Scientist: The site on Immunity protein 42, from Gammaproteobacteria, poses a mixed chemical problem: a binder has to cover nonpolar side chains on the strands while accommodating charges and exposed backbone in the neighbouring loops.

The target sequence is: MVIGDPHKFSFMIDIIDDWSSNGFISGLFYLSISGNVFPKELVNTTLNSELYIFFQKNESSLLTKPINNDLFKKNKFDAYKELYSITFPEDIDEDNNYIYSCRFGEIENNSCYIFSVSNGEFIRILGANVDDIIHDEEIKEIYISISELDTMIAKLRMYYDTNICT

The starting minibinder, of 66 residues, is: MSERQEFLRILVTQFADKIKKSGTASSEDIEEIDARAERLENADDDDDDNEEEAEELLALIMRLLQ

Predicted complex (target, then binder):
Amino acid sequence: MVIGDPHKFSFMIDIIDDWSSNGFISGLFYLSISGNVFPKELVNTTLNSELYIFFQKNESSLLTKPINNDLFKKNKFDAYKELYSITFPEDIDEDNNYIYSCRFGEIENNSCYIFSVSNGEFIRILGANVDDIIHDEEIKEIYISISELDTMIAKLRMYYDTNICT
Amino acid sequence: MSERQEFLRILVTQFADKIKKSGTASSEDIEEIDARAERLENADDDDDDNEEEAEELLALIMRLLQ
């Protein structure tokens, strides 16, 4: 199932029965930002765990929609670098800060980091594959209205409730 | 064209590039992937078989990546 516009912002969720076992519903979970799909690998995702955490923990920046007008207006490269440094501080004594993180576990396990920040009306979503250093050409971004995002999240919740939460 | 067909087209293009760069696929497999991807890219939006073609191409790519 695909939710949203693959050329703007979307989710793809496919249950693969051969990857699933008793108590685990597994398959494909990908997102697209400006026609670019994340993660960059073929990944087996435990869909019931991934979506339980997303909806029940309520910690994703796609749900909390944290407001930061400066990061919303900043150029793409500087915004992504700042978001990454907030999330993963270079100082080893500082804890990670996930306030702006979309927090998709398997996407992050595959070196892709997705952030979002709002101005109160729109949300800016930024994603990149980061191996060693951040490359500007790897950063993809999209702006969508909070109304459009809320519609997409409602469809994702309905899919989870109907097909996965059993 | 359905959102699923569009997403699958983007996804299979990304994974096809990985197979070509990996150097593990036969020249015949690469030619089949390229031919199927080109047909899917050039297909009429009204063709009822487009989504099935995209799913078959994804299944082929998944087998080759395993």
């Amino acid at each position: 199932m695909v939710i949203g516009d693959p050329h703007k912002f979307s989710f793809m969720i496919d249950i693969i029965d051969d990857w699933s076992s008793n108590g685990f519903i597994s398959g494909l979970f990908y997102l697209s930002i400006s026609g670019n799909v994340f993660p960059k690998e073929l990944v087996n995702t435990t869909l019931n765990s991934e979506l339980y955490i997303f909806f029940q923990k309520n910690e994703s920046s796609l749900l909390t929609k944290p407001i930061n007008n400066d990061l919303f207006k900043k150029n793409k490269f500087d915004a992504y670098k700042e978001l990454y440094s907030i999330t993963f501080p270079e100082d080893i004594d500082e804890d990670n800060n996930y306030i702006y993180s979309c927090r998709f576990g398997e996407i992050e396990n595959n070196s892709c980091y997705i952030f979002s920040v709002s101005n109160g009306e729109f949300i800016r979503i930024l994603g990149a594959n980061v191996d060693d250093i951040i490359h500007d050409e790897e950063i993809k971004e999209i702006y969508i209205s909070i109304s459009e995002l809320d519609t997409m999240i409602a469809k994702l919740r309905m899919y989870y409730d109907t097909n996965i939460c059993t | 064209m359905s959102e699923r067909q569009e997403f699958l087209r983007i996804l299979v293009t990304q994974f096809a590039d990985k197979i070509k760069k990996s150097g593990t696929a036969s020249s015949e497999d690469i030619e089949e992937i390229d031919a199927r991807a080109e047909r899917l890219e050039n297909a009429d939006d009204d063709d009822d078989d487009n989504e099935e073609e995209a799913e078959e191409l994804l299944a082929l790519i998944m087998r080759l990546l395993q």

How do they meet?

Colleague: Nothing here comes from an assay; the structures and all effects on binding are a model's predictions. The binder's first helix lies across the target's strands and loops, and its third helix reaches target W19 and L42. Each round makes replacements in the binder and is judged against the parent sequence, the best design up to that point.

Scientist: Does F7M tend to improve or spoil binding?

Colleague: It is predicted to spoil it. Binder F7, on the first helix, nestles among target V2, P6, S10, M12, Y30, L31, S32 and V37. With methionine, the binder has no reliable placement. A flexible chain may fill that space less well than a flat ring.

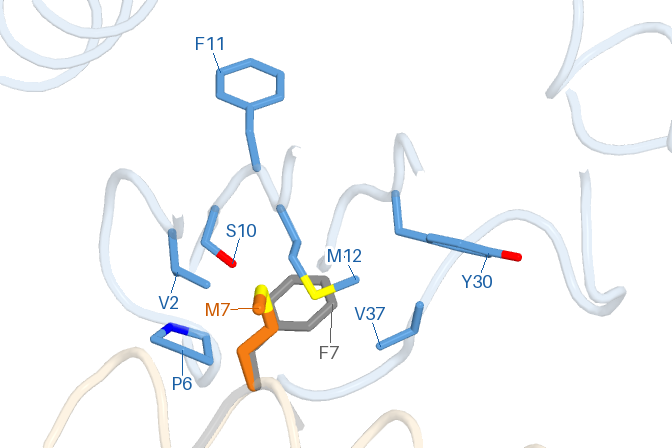
F7M laid onto the parent's pose, with the old side chain gray, the new one orange, and target residues including V2, M12 and Y30 blue. These views use one predicted model apiece and draw its polar contacts as dashes; the text follows the consensus of the predictions, so the two can differ.

Scientist: Is F7L an improvement or a regression over the parent sequence?

Colleague: A predicted regression, again without a dependable pose. Leucine keeps the position nonpolar, so greasiness alone seems insufficient to replace the ring's broad contact with the target's strands.

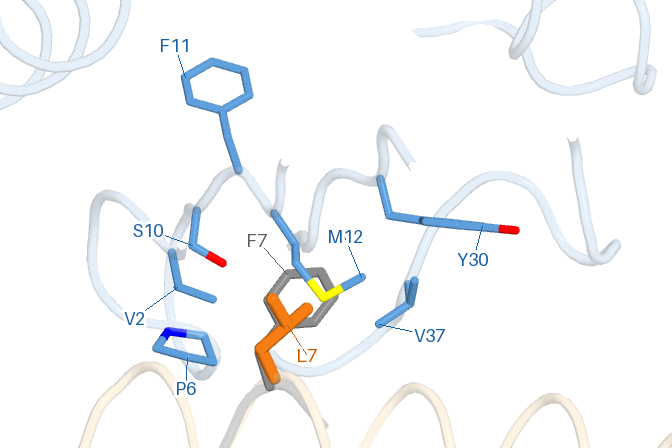
F7L laid onto the parent's pose, near target P6, M12, Y30 and V37.

Scientist: Is binding preserved, improved or reduced following F15S/M62W?

Colleague: Reduced, in the model. Binder F15 lies against target Y30, E41 and L42, while binder M62, on the third helix, meets target W19 and L42. The variant's contacts are uncertain. Serine could leave a gap or tryptophan could crowd the site, but the pair doesn't separate these possibilities.

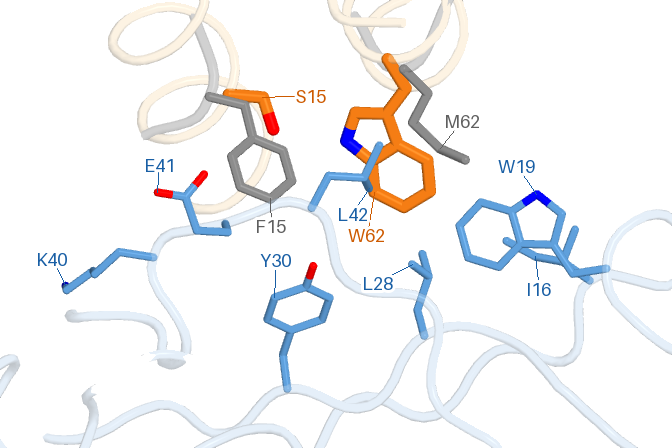
F15S/M62W laid onto the parent's pose, near target W19, Y30, E41 and L42.

Scientist: So if I introduce E3S/F7W, does binding go down?

Colleague: Yes, it is expected to drop. Binder E3, early in the first helix, touches target V2 in the parent, and no convincing arrangement emerges for the variant. Tryptophan may be too bulky for the pocket around binder F7, though the serine could also contribute.

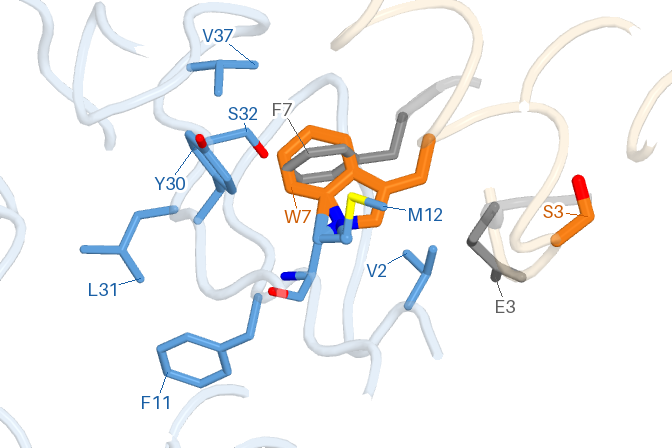
E3S/F7W with target V2, M12, Y30 and V37.

Scientist: Comment on whether I10P favours or disfavours binding.

Colleague: The prediction is that it disfavours binding. Binder I10 rests on target P6 and G35, and the variant cannot be placed with confidence. Proline lacks the backbone hydrogen that a helix needs, so it probably distorts the main binding helix.

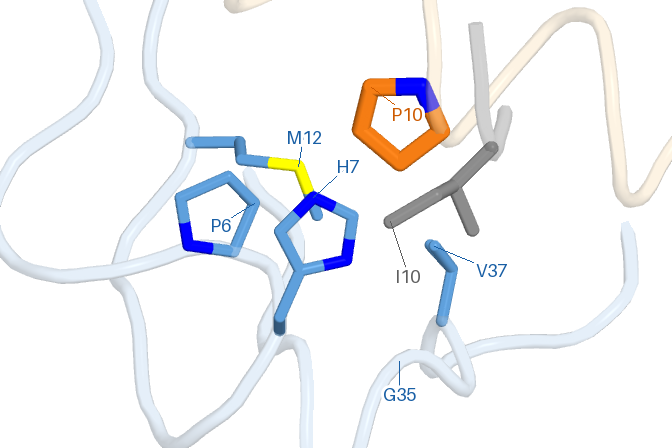
I10P with target P6, H7, G35 and V37.

Scientist: Tell me whether F7Y/F15E tends to improve or spoil binding.

Colleague: It tends to spoil it in the model, leaving the pose unresolved. Both replacements add polarity where phenylalanine covers the target, and the new glutamate might also be repelled by target E41.

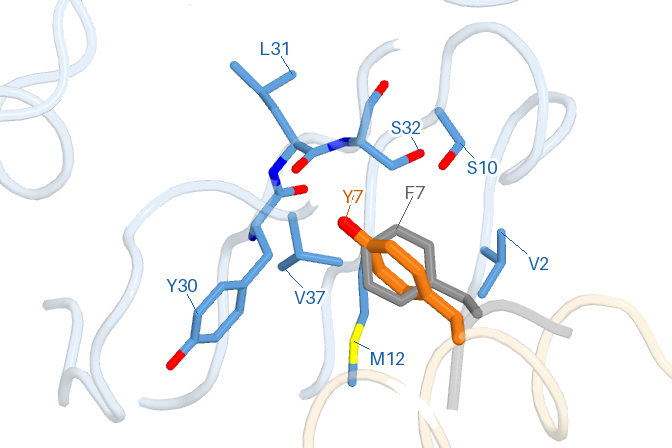
F7Y, from the F7Y/F15E pair, with target S10, M12, Y30 and S32.

Scientist: Is F7Y alone an improvement or a regression?

Colleague: A computed regression, so the tyrosine is costly even without F15E. There is no trustworthy pose to inspect, but I infer that the pocket around target M12 and Y30 lacks either room or a partner for the added hydroxyl.

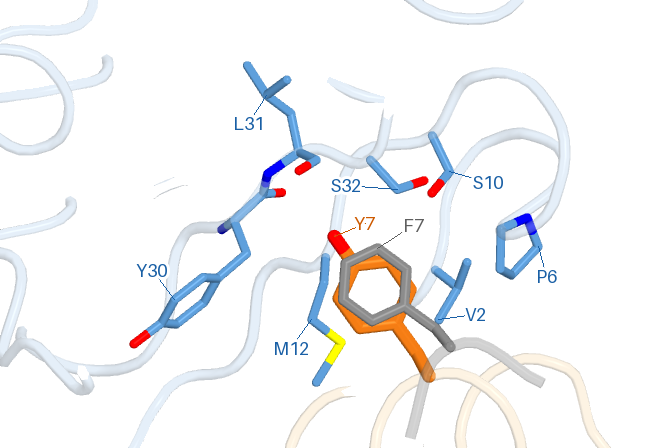
F7Y with target V2, P6, M12 and Y30.

Scientist: Following E6A, is binding preserved, improved or reduced?

Colleague: Greatly improved, by prediction, and this becomes the parent sequence. Binder E6, on the first helix, touches target P6 and hydrogen-bonds to target H7. Alanine keeps only the P6 contact, so the contacts don't explain the gain. It may steady the helix or avoid the cost of partly burying a charge.

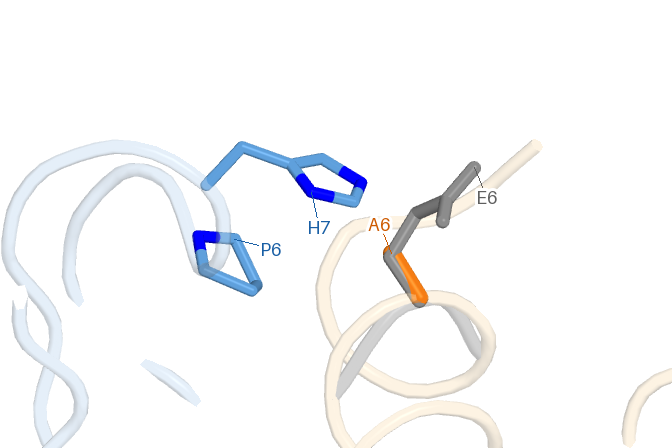
E6A with target P6 and H7.

Scientist: If I now introduce E3G/F7R, does binding go down?

Colleague: Yes, predicted binding drops steeply. In the parent, binder E3 lies against target V2 and P6, and binder F7 fills its pocket; the variant finds no credible fit. Arginine would bring a charge into largely nonpolar surroundings, and glycine may loosen the helix.

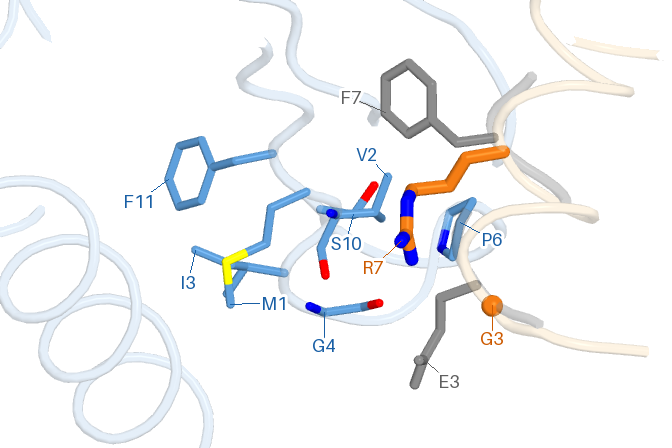
E3G/F7R laid onto the parent's pose, near target V2, G4, P6 and S10.

Scientist: Does E3N/I10L favour or disfavour binding?

Colleague: It favours binding in the model, and both replacements are carried forward. Binder N3 gives up target V2, keeps P6 and hydrogen-bonds to the backbone of target G4. Binder L10 retains target P6, G35 and V37 but loses H7. Binder Q14 also gains a hydrogen bond to the backbone of target P39. These backbone bonds plausibly help, though neither replacement can take the credit alone.

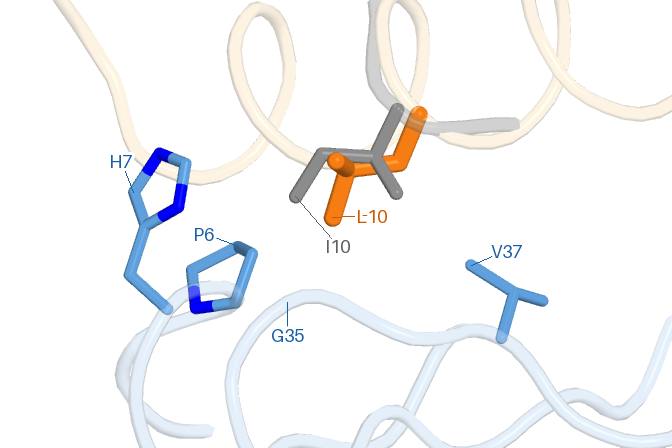
I10L, from the E3N/I10L pair, with target P6, H7, G35 and V37.

Scientist: Would D44E tend to improve or spoil binding?

Colleague: It seems to do neither in the prediction, so the parent stays. Binder position 44 is in a loop, where neither acid makes lasting contact with the target, and the charge is unchanged.

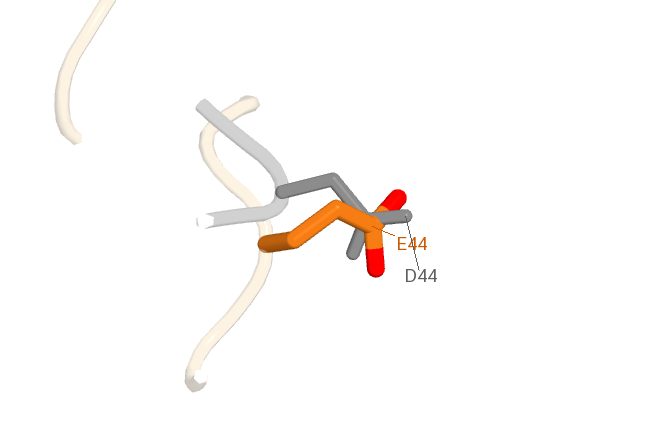
D44E, with no target residue close enough to be drawn.

Scientist: In terms of binding, is K18N/M62I an improvement or a regression?

Colleague: A predicted improvement, and the pair joins the parent sequence. On the first helix, binder K18 forms a salt bridge with target E41; asparagine instead hydrogen-bonds to E41 and to the backbone of target K40. Binder I62 keeps target L42 but lets go of W19 and L28, and binder Q14 loses its bonds to the backbone of target V37 and P39. A short amide may suit this loop better than a flexible lysine, but the isoleucine's share is unknown.

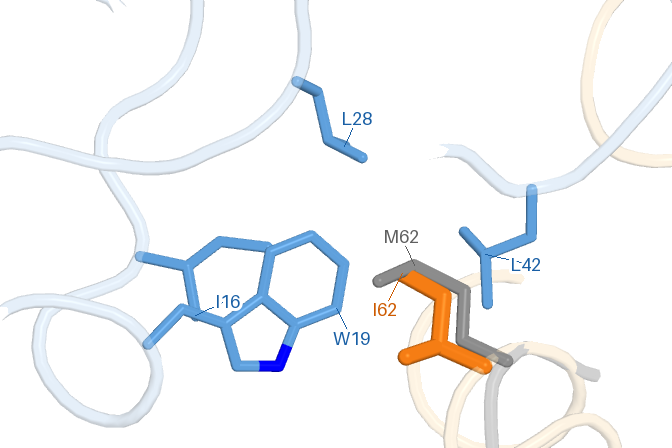
M62I, from the K18N/M62I pair, with target W19, L28 and L42.

Scientist: Is binding preserved, improved or reduced with N18R?

Colleague: Reduced, as modelled. Arginine restores a salt bridge with target E41 in place of asparagine's hydrogen bonds. Binder Q14 regains its backbone bonds, while binder L11 loses touch with target V37. This suggests that a neutral amide reaching the loop's backbone serves better here than a long, charged side chain.

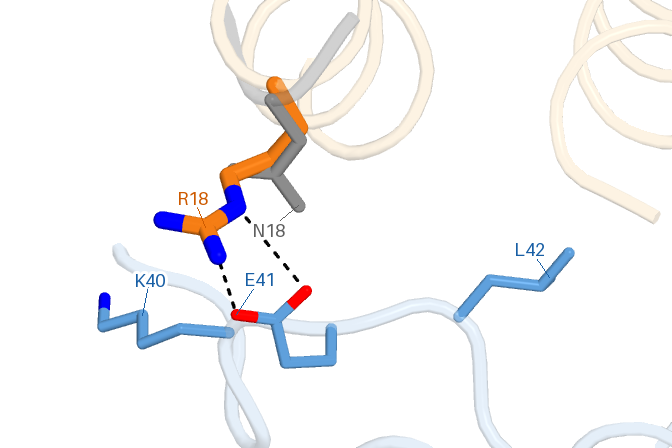
N18R with target K40, E41 and L42.

Scientist: So if I introduce E52K, does binding go down?

Colleague: No, it is expected to hold steady, and the parent is kept. Binder position 52, on the third helix, has no persistent target contact with either side chain, which probably explains why it tolerates a reversed charge.

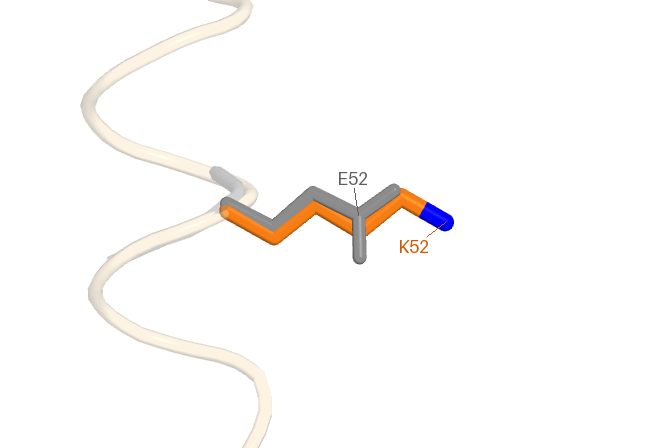
E52K, with no target residue near enough to show.

Scientist: Comment on whether A43G favours or disfavours binding.

Colleague: It disfavours predicted binding. Neither residue engages the target from this binder loop, yet binder L11 loses its contact with target V37. Glycine may make the loop more mobile and so disturb the binding helix indirectly.

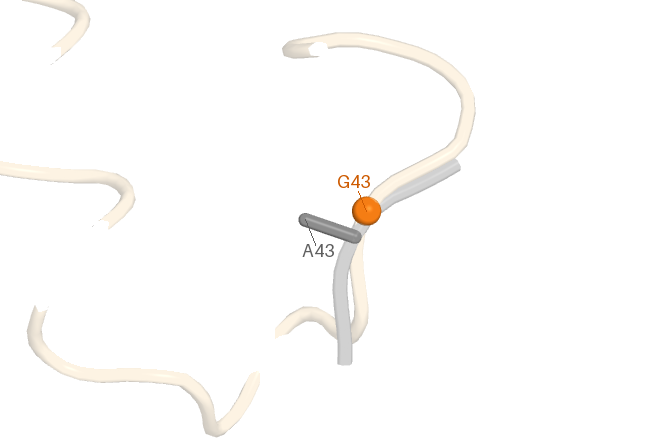
A43G, with no target residue within drawing distance.

Scientist: Does I19L tend to improve or spoil binding?

Colleague: It is predicted to improve it, and L19 enters the parent sequence. Neither side chain at this position on the first helix holds a contact with the target, so the interface offers no explanation. Leucine's greater liking for helices, or a better fit within the binder, could be responsible.

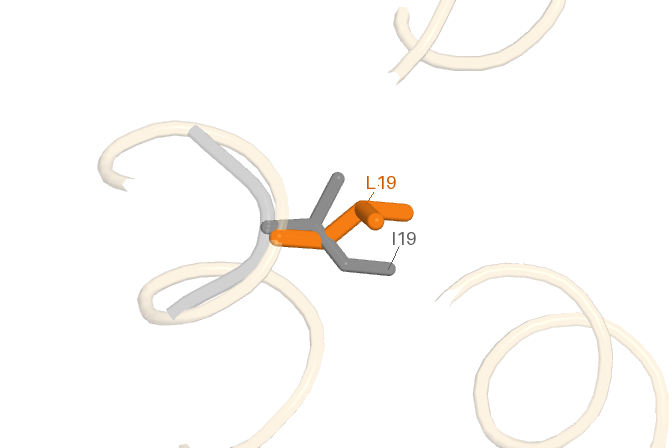
I19L, with no target residue close enough to appear.

Scientist: Is N18Q an improvement or a regression over that parent?

Colleague: Neither; its computed binding is on par, and N18 stays. Glutamine trades the hydrogen bond to the backbone of target K40 for one to the backbone of target L42, and leans on target E41. Binder L10 loses target P6, and binder Q14 loses target V37. Either amide seems able to find a backbone partner in this loop.

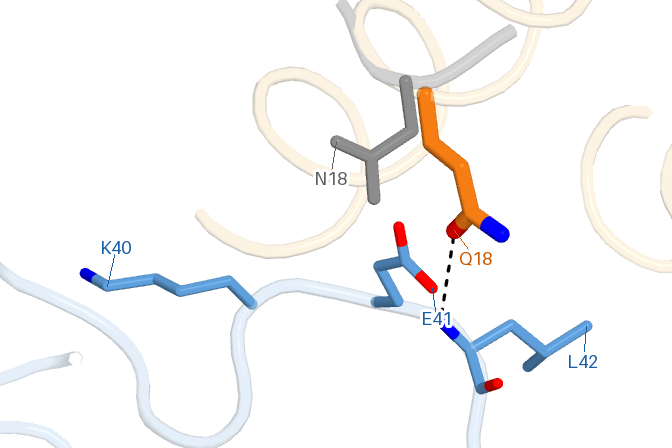
N18Q with target K40, E41 and L42.

Scientist: Is binding preserved, improved or reduced following L11A/Q14E?

Colleague: Sharply reduced, in the prediction. Midway along the first helix, binder L11 covers target M12, Y30 and V37, whereas alanine reaches only V37. Binder E14 keeps glutamine's contact with target K40 but loses V37. Other contacts shift, with some gained, although binder F7 loses target S10 and binder L10 loses target V37. Uncovering the nonpolar patch is a likely cost, but the new charge may contribute too.

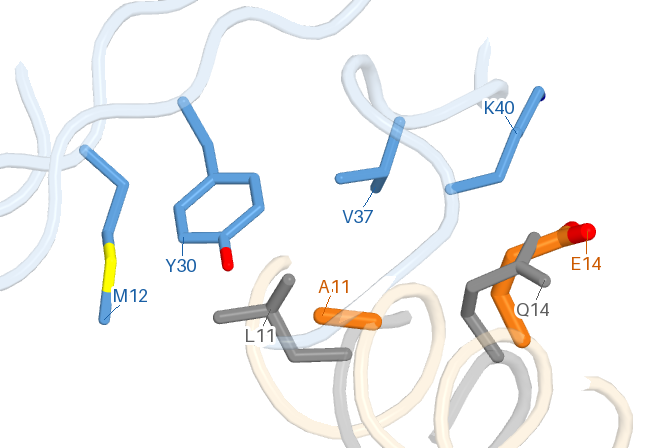
L11A/Q14E with target M12, Y30, V37 and K40.

Scientist: If I introduce L8I/I62L, does binding go down?

Colleague: Yes, the model has it dropping. Binder position 8 only grazes target M12 with either residue, and binder position 62 still meets target L42. Binder E55 even ceases to sit near the like charge of target D14, so the contacts don't account for the loss. Altered branching might affect how the helices fit together.

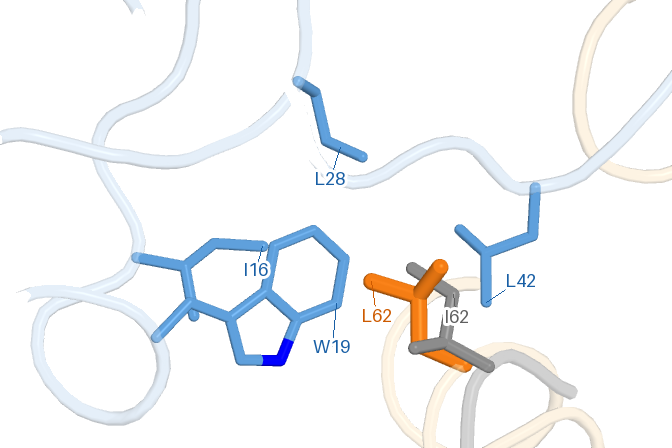
I62L, from the L8I/I62L pair, with target W19, L28 and L42.

Scientist: Which design comes out best overall?

Colleague: The one carrying E3N/E6A/I10L/K18N/I19L/M62I. It is predicted to bind far better than the starting design, with a confidently modelled interface.

Its sequence is: MSNRQAFLRLLVTQFADNLKKSGTASSEDIEEIDARAERLENADDDDDDNEEEAEELLALIIRLLQ

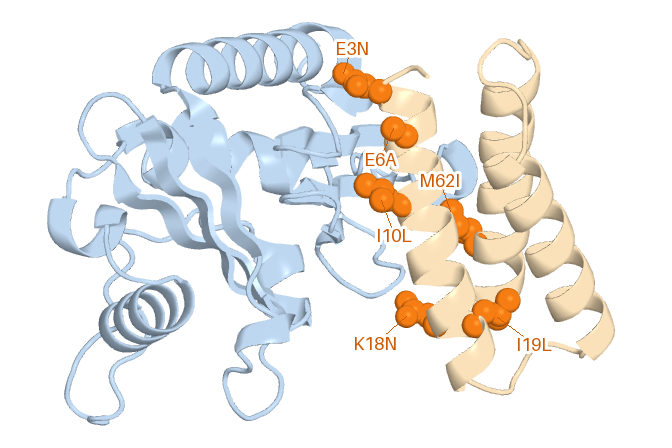
The whole final complex, with the target pale blue, the binder pale orange and the side chains that differ from the start as orange spheres.

Scientist: What does this target want from a binder?

Colleague: The predictions favour a nonpolar helical face centred on binder F7, in the pocket lined by target V2, P6, M12, Y30 and V37. Methionine, leucine and tyrosine each fall short there. Binder L10, L11 and F15 extend that face, and binder I62 and L65 cover target L42, although the evidence for keeping positions 11 and 15 large comes only from paired replacements.

Around this core, they favour a small alanine at binder position 6 and neutral amides that reach the target's backbone: asparagine or glutamine at 18 and, less certainly, asparagine at 3. Binder R4 retains its salt bridge with target D14, and binder Q14 lies against target V37 and K40. Away from the interface, leucine is preferred to isoleucine at binder position 19.

They argue against charge or added polarity on the nonpolar face, arginine at binder position 18, proline within the binding helix, and glycine at binder position 43.